# Side-chain swaps in a nanobody against a DUF3168 domain-containing protein

The starting nanobody sat across a helix and a neighbouring strand of its target, a DUF3168 domain-containing protein. All structures here were modelled and all binding outcomes predicted from them, not measured.

Target sequence: MNIDTIPAALLTVGVPVSHYTASKQPDKYIVWAEDGQADSLWSDGRMQEQVVQGTIDYFTKTENDPKVAVIPNALIDADISFRLNSVQFEDETKYIHYEWIFEVV

Starting nanobody: QVQLQESGGGLVQAGGSLRLSCAASGYLESYFAVGWYRQAPGKEREFVAAIFSTGSTKYADSVKGRFTISRDNAKNTVYLQMNSLKPEDTAVYYCAAQEQYGSGPITYWGQGTQVTVSS

A model of the two together, with the target as the first chain:
Amino acid sequence: MNIDTIPAALLTVGVPVSHYTASKQPDKYIVWAEDGQADSLWSDGRMQEQVVQGTIDYFTKTENDPKVAVIPNALIDADISFRLNSVQFEDETKYIHYEWIFEVV
Amino acid sequence: QVQLQESGGGLVQAGGSLRLSCAASGYLESYFAVGWYRQAPGKEREFVAAIFSTGSTKYADSVKGRFTISRDNAKNTVYLQMNSLKPEDTAVYYCAAQEQYGSGPITYWGQGTQVTVSS
Repeated sequence: MNIDTIPAALLTVGVPVSHYTASKQPDKYIVWAEDGQADSLWSDGRMQEQVVQGTIDYFTKTENDPKVAVIPNALIDADISFRLNSVQFEDETKYIHYEWIFEVV
Repeated sequence: QVQLQESGGGLVQAGGSLRLSCAASGYLESYFAVGWYRQAPGKEREFVAAIFSTGSTKYADSVKGRFTISRDNAKNTVYLQMNSLKPEDTAVYYCAAQEQYGSGPITYWGQGTQVTVSS
């Protein structure tokens, strides 16, 4: 299991990255977090690979932001499983908020 | 928090070489990765190269074979050797250090150094 794959992929995007929380909120930034360890104990004694799940959240004030494609491409290049979970406009902050859910083994 | 200072930028003719340096106030070898990024006017900042704490390296496709990233732990400095420079390499180059653990910001940016490649 290699959780380090996530920050390694994200460093190729070229925007500020924070783990868990962002203390500064520039016009574009990523927050990532694991949200739990998917221990596949399989309780009957079978050995299994651990799966770590989490989120990658991209916040941008730019419409039609070219980085929106860069993030999933970086995940693909790193062989990280993911899906787009949501896209929202946040009225309070005026960010467009993209969220992907990832899994790494 | 680490403070990063880039140096070595300047004006160079196409086909020439430059070596950028990124000096740090803290232990660079303790960071997960140290890398170089660049931003041309009106464009998004893009990844150039990184060296990981393991010593492994990664390069953008546009610079593979021409640029080499290296680290000198005794001098607490990361270098970017840029060979066979092209006008499209013209940009402000930023050094960045990336943490692996903790909560909050994991990327710390330098102020940038200008590289200009004339045709």

Residues are numbered sequentially along each chain, not by an antibody scheme. The binder's Phe32, Tyr37, Phe47, Phe52, Lys58, Gln98 and Gln100 covered the target's helical face of Asp4, Pro7, Ala8, Leu11 and Thr12. Its third binding loop, CDR3, made backbone hydrogen bonds with target strand residues Val17 and His19, while its framework Glu44 formed a salt bridge with target Lys28.

## Round 1: Gly102 to Tyr, Gly104 to Gln, Thr107 to Arg

Both CDR3 glycines hydrogen-bonded to target His19 through their backbones, and Thr107 grazed target Val17. The swaps left the predicted hold far looser, so the start remained the running best.

The variant could not be placed reliably. Larger side chains may have crowded a loop lying close against the strand, though no single swap could be blamed.

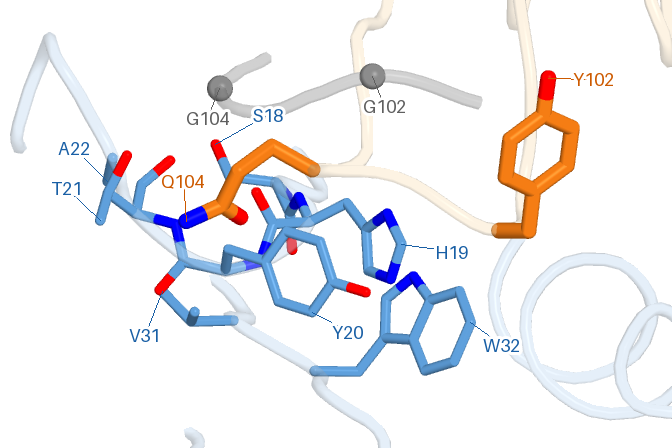
Gly102 to Tyr and Gly104 to Gln are overlaid on the earlier pose near target His19 and Trp32, with old side chains gray, new ones orange and target residues blue. Only one of the repeated predictions is pictured each time, with dashes for its possible hydrogen bonds; the text counts only contacts that most of the models share.

## Round 2: Ser103 to Asn, Ile106 to Tyr

In CDR3, Ser103 brushed target His19, Tyr20 and Thr21, while Ile106 packed against target Val17 and paired with its backbone. So edited, the binder was predicted to bind less strongly and was set aside.

No dependable pose emerged. Possibly tyrosine fitted the strand less well than the compact, branched isoleucine.

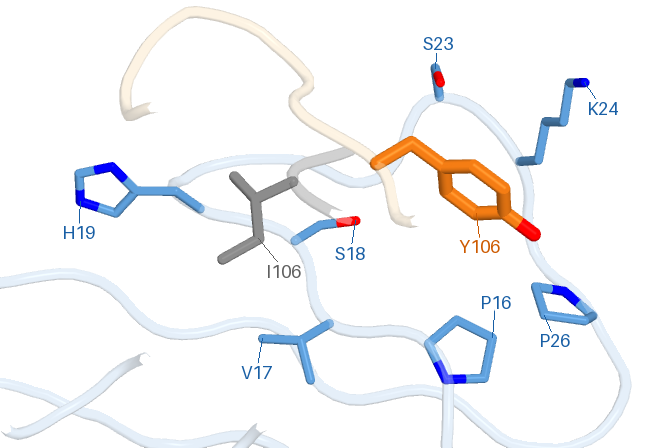
Ile106 to Tyr is shown near target Val17, Ser18 and His19.

## Round 3: Gln98 to Ala

At the base of CDR3, Gln98 hydrogen-bonded to the backbone of target Pro7 and lay against target Leu11. With alanine, the binder was expected to bind more tightly, and it became the running best.

Ala98 still touched target Leu11, although the hydrogen bond was gone and binder Phe47 lost its contact with that leucine. A small nonpolar group probably suited this greasy spot better than an amide, which is costly to remove from water.

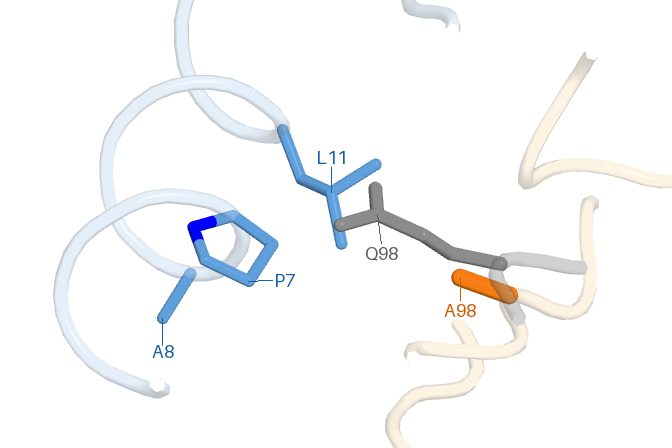
Gln98 to Ala is shown beside target Pro7, Ala8 and Leu11.

## Round 4: Phe52 to Trp, Pro105 to His, Ile106 to Tyr

Phe52 in CDR2 rested on target Ala8, Pro105 skimmed the strand, and Ile106 lay along target Val17, Ser18 and His19. As modelled, the swaps appeared to impair binding severely, and none was kept.

There was no trustworthy pose to interpret. All three side chains grew, so crowding was plausible but unproven.

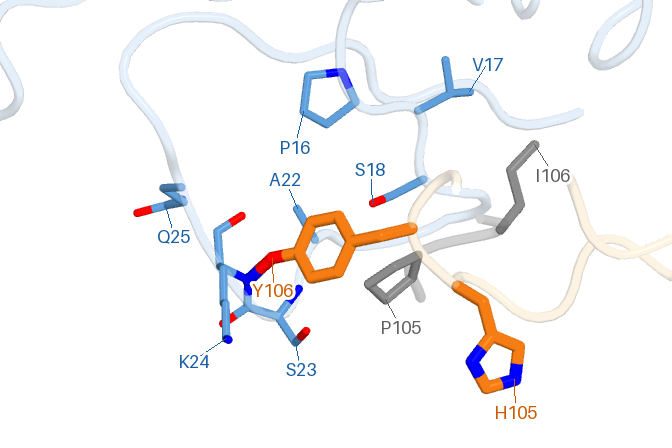
Ile106 to Tyr and Pro105 to His appear near target Val17, Ser18 and Ser23.

## Round 5: Gln100 to Leu, Tyr101 to Phe

In CDR3, Gln100 packed against target Asp4, while Tyr101 had no steady partner. The predicted effect on binding was favorable, and both swaps were carried forward.

Leu100 reached target Pro7 as well as Asp4, and Phe101 still made no lasting contact. Leucine against the nonpolar proline ring was the likelier explanation, but the swaps were not tested separately.

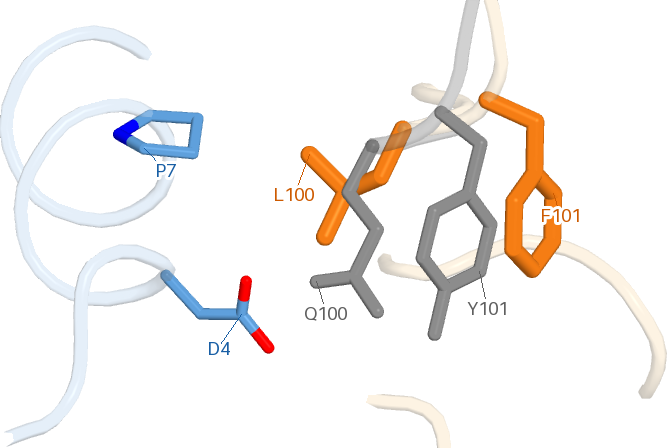
Gln100 to Leu and Tyr101 to Phe are shown with target Asp4 and Pro7.

## Round 6: Thr54 to Asp, Pro105 to Leu

Thr54 in CDR2 had no steady target contact, and Pro105 lightly touched target Val17, Ser18, Thr21 and Ser23. The swaps left the computed hold looser than that of the running best and were dropped.

Asp54 found no partner. Leu105 packed against target Val17 and Ser18, but binder Gly102 and Ser103 lost their hydrogen bonds to target His19. Removing proline's rigid ring may have unsettled the loop.

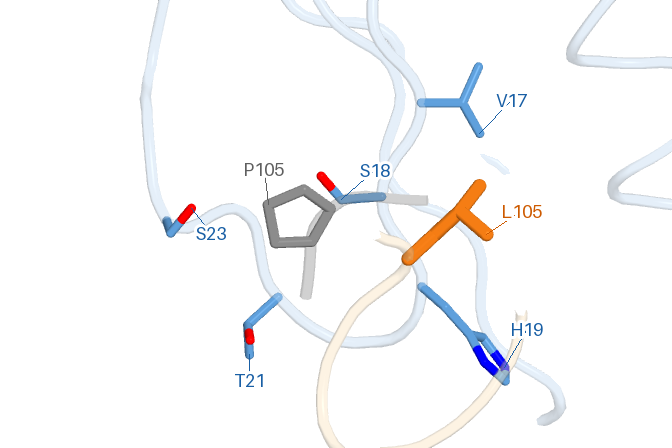
Pro105 to Leu is shown beside target Val17, Ser18 and His19.

## Round 7: Ser103 to Gly, Gly104 to Ser

In the running best, Ser103 hydrogen-bonded to target His19 and Thr21, and Gly104 paired backbones with that histidine. The edited binder was predicted to bind less strongly and was not kept.

The Gly103 backbone bonded to target Trp32, and Ser104 to the backbone of target His19, but binder Ile106 lost its grip on target Val17. Moving the flexible glycine apparently rearranged the loop at the expense of strand pairing.

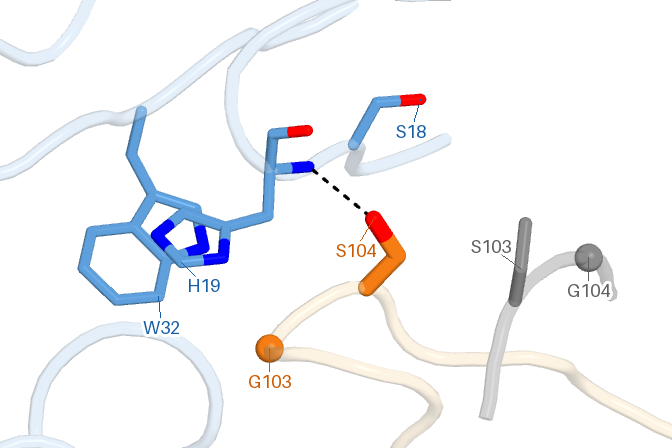
Ser103 to Gly and Gly104 to Ser appear with target Ser18, His19 and Trp32.

## Round 8: Lys58 to Asp, Leu100 to Tyr

Lys58 in CDR2 leaned on target Thr12, and Leu100 on target Asp4 and Pro7. With these swaps, the binder was expected to bind far less tightly, and the running best stood.

The pose shifted, taking Asp58 to target Ser43 and Tyr100 to target Ile3, Glu34 and Ala38. Binder Tyr37 stopped packing against target Leu11 and Gly14. Either the reversed charge or the larger ring could have dislodged the nanobody.

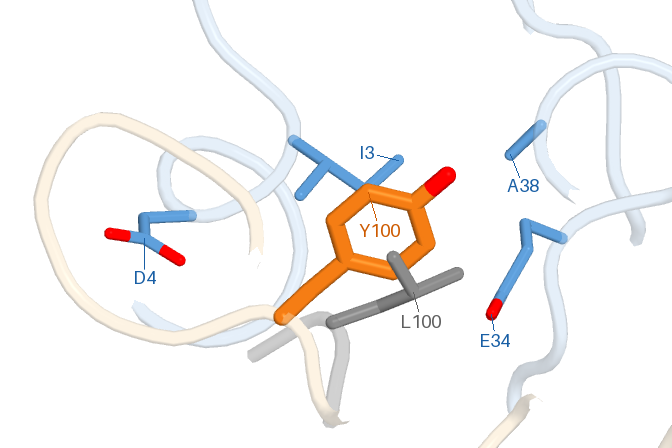
Leu100 to Tyr is shown with target Ile3, Asp4, Glu34 and Ala38.

## Round 9: Gly102 to Ala, Thr107 to Gln

The Gly102 backbone bonded to target His19, while Thr107 touched target Val17 and bonded to its backbone. In the model, this pair appeared to enhance binding, and it joined the running best.

Ala102 only grazed target His19. Gln107 kept the backbone bond and reached target Leu11, although binder Tyr37 lost its packing there. Binder Gly104 also paired with target Thr21, and Ile106 gained packing along the strand. The longer reach or a better-seated loop may have helped.

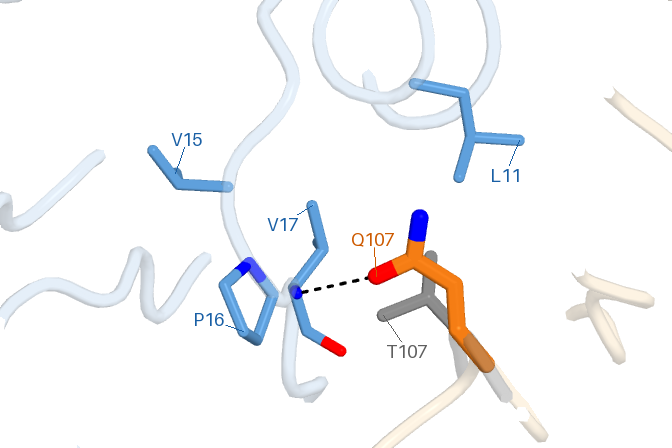
Thr107 to Gln is shown near target Leu11 and Val17.

## Round 10: Ser103 to Gly, Pro105 to Leu

Both CDR3 residues only skimmed the target between Val17 and Ser23. The computed effect on binding was strongly unfavorable, and the variant was discarded.

Gly103 made little contact and Leu105 settled on target Leu11 and Val17, but binder Gly104 lost its backbone bonds to target His19 and Thr21. The new packing seemingly did not repay that loss.

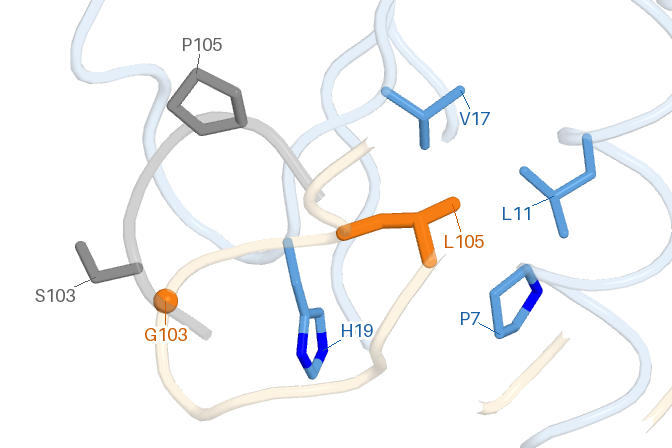
Pro105 to Leu and Ser103 to Gly appear with target Leu11, Val17 and His19.

## Round 11: Lys58 to Tyr, Gly104 to Tyr

Lys58 brushed the target helix, and Gly104 paired with the backbones of target His19 and Thr21. The tyrosines left the predicted hold far looser and were not retained.

In a shifted pose, Tyr58 met target Asp4, Thr5 and Ala8, and Tyr104 met target Lys24, Gln25 and Pro26. Binder Phe32 lost its helix contacts. The earlier pose probably lacked room for one or both rings.

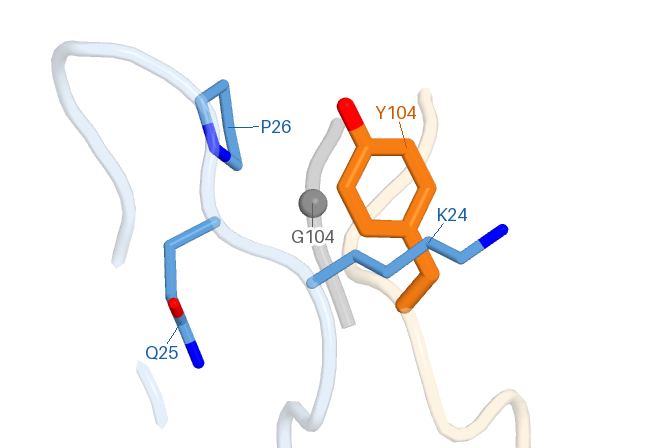
Gly104 to Tyr is shown beside target Lys24, Gln25 and Pro26.

## Round 12: Ala102 to Glu, Gly104 to Tyr, Ile106 to Thr

Ala102 grazed target His19, Gly104 paired with target His19 and Thr21, and Ile106 spanned target Leu11 and the strand. This variant was predicted to bind much less strongly, leaving the running best unchanged.

Glu102 had no steady partner, Tyr104 lay along target Thr21 to Ser23, and Thr106 touched target Val17 and Ser18 but not Leu11. Lost backbone pairing and reduced nonpolar contact probably both mattered.

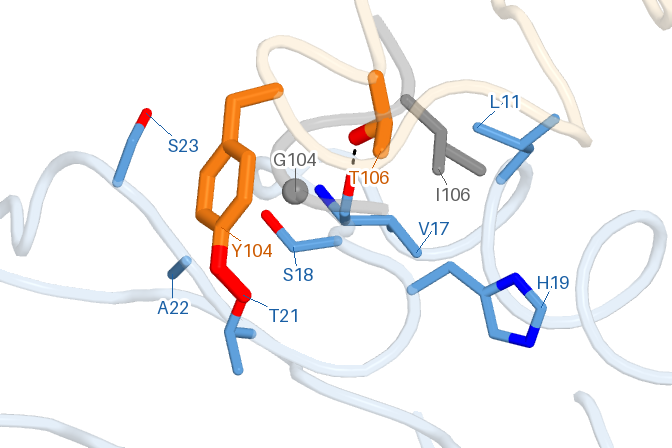
Ile106 to Thr and Gly104 to Tyr appear with target Leu11, Val17 and Thr21.

## Round 13: Pro105 to Leu

Pro105 had only glancing contacts, including target Val17 and Ser18. With leucine as the sole swap, the binder was expected to bind far less tightly, so proline stayed.

Leu105 turned to target Trp32, binder Leu100 left target Pro7, and binder Gly104 lost its backbone pairing. This suggested that proline, despite touching little, held the loop in the shape this pose needed.

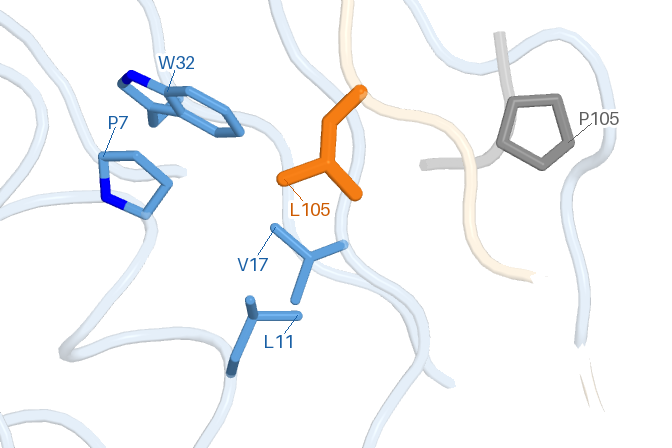
Pro105 to Leu is shown with target Pro7, Leu11, Val17 and Trp32.

## Round 14: Phe32 to His, Ala33 to Ile

In CDR1, Phe32 covered target Asp4, Pro7, Ala8 and Leu11, while Ala33 just reached that leucine. Modelled together, the swaps appeared to impair binding and were dropped.

Ile33 packed against target Ala8 and Leu11, but His32 held no steady contact. The more polar ring was probably a poorer match for this largely nonpolar face, or isoleucine displaced it.

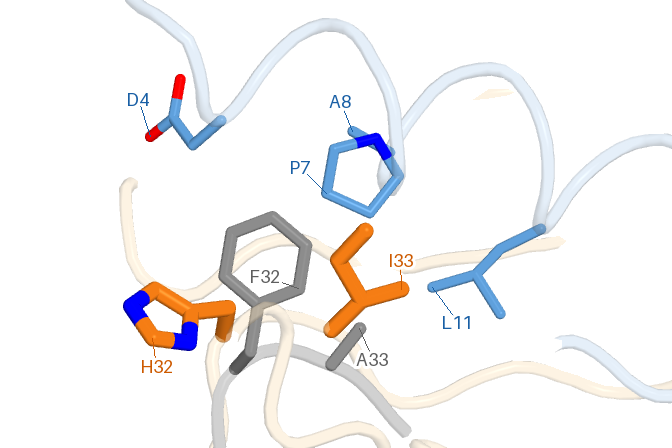
Phe32 to His and Ala33 to Ile appear beside target Asp4, Pro7, Ala8 and Leu11.

## Round 15: Ser103 to Gly, Pro105 to Leu, Gln107 to Phe

Ser103 and Pro105 skimmed the strand region, while Gln107 touched target Leu11 and bonded to the backbone of target Val17. The predicted effect on binding was favorable, and all three swaps were carried forward.

The pose shifted. Phe107 lay on target Leu11, Gly14 and Val15. Leu105 packed against target Pro7 and Val17 and paired with the valine's backbone, while the Gly103 backbone bonded to target Trp32.

This variant differed from that of round 10 only by Phe107, so phenylalanine made the difference in this setting. Its ring may have anchored a new loop arrangement that accommodated the glycine and leucine.

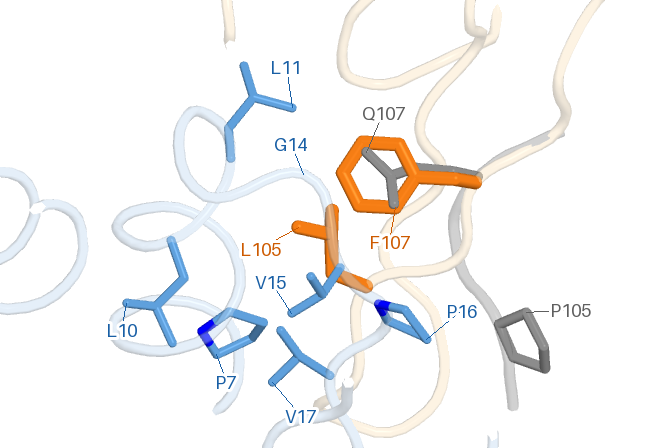
Gln107 to Phe and Pro105 to Leu are shown with target Pro7, Leu11, Gly14, Val15 and Val17.

## Round 16: Lys58 to Tyr, Ala98 to Leu

Lys58 now rested on target Thr12 and formed a salt bridge with target Asp77, while Ala98 grazed target Leu11. The swaps left the computed hold far looser, and neither was kept.

No reliable pose was found. Tyrosine removed the positive charge and leucine may have overfilled a small space, but their effects could not be separated.

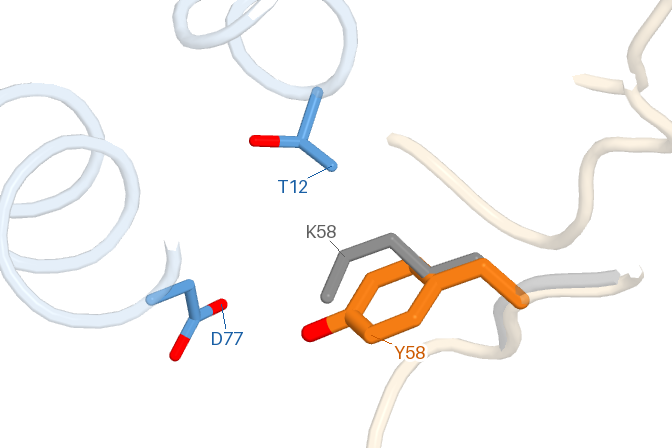
Lys58 to Tyr is overlaid on the earlier pose beside target Thr12 and Asp77.

## The overall best design

The round 15 variant ranked highest, with predicted binding far better than the start's and a confidently modelled interface. It differed from the start by Ala98, Leu100, Phe101, Ala102, Gly103, Leu105 and Phe107.

Final sequence: QVQLQESGGGLVQAGGSLRLSCAASGYLESYFAVGWYRQAPGKEREFVAAIFSTGSTKYADSVKGRFTISRDNAKNTVYLQMNSLKPEDTAVYYCAAAELFAGGLIFYWGQGTQVTVSS

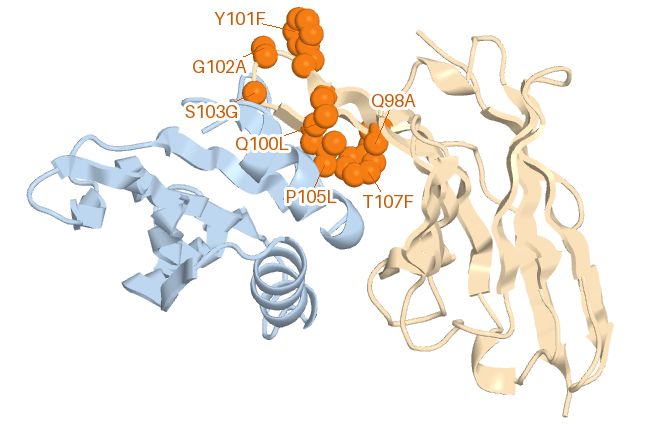
The whole final complex shows the target in pale blue and the binder in pale orange, with side chains that differ from the start as orange spheres.

## What this target wants from a binder

The predictions favored nonpolar cover for the target's helix and nearby Val17, centred on its Leu11. The binder supplied aromatic rings at 32, 37, 47, 52 and 107, leucines at 100 and 105, and alanines at 33 and 98. Around this patch, binder Glu44 and Lys58 formed salt bridges with target Lys28 and Asp77, and the CDR3 backbone bonded to target Val17 and Trp32.

They also favored treating CDR3 as a unit: Gly103 and Leu105 were part of an improvement only alongside Phe107, and otherwise serine and proline fared better. They disfavored variants that replaced binder Phe32, Lys58, Gly104 or Ile106, although those swaps always came with others. New side-chain contacts were generally a poor trade when the loop lost backbone pairing with the strand and gained none in its place.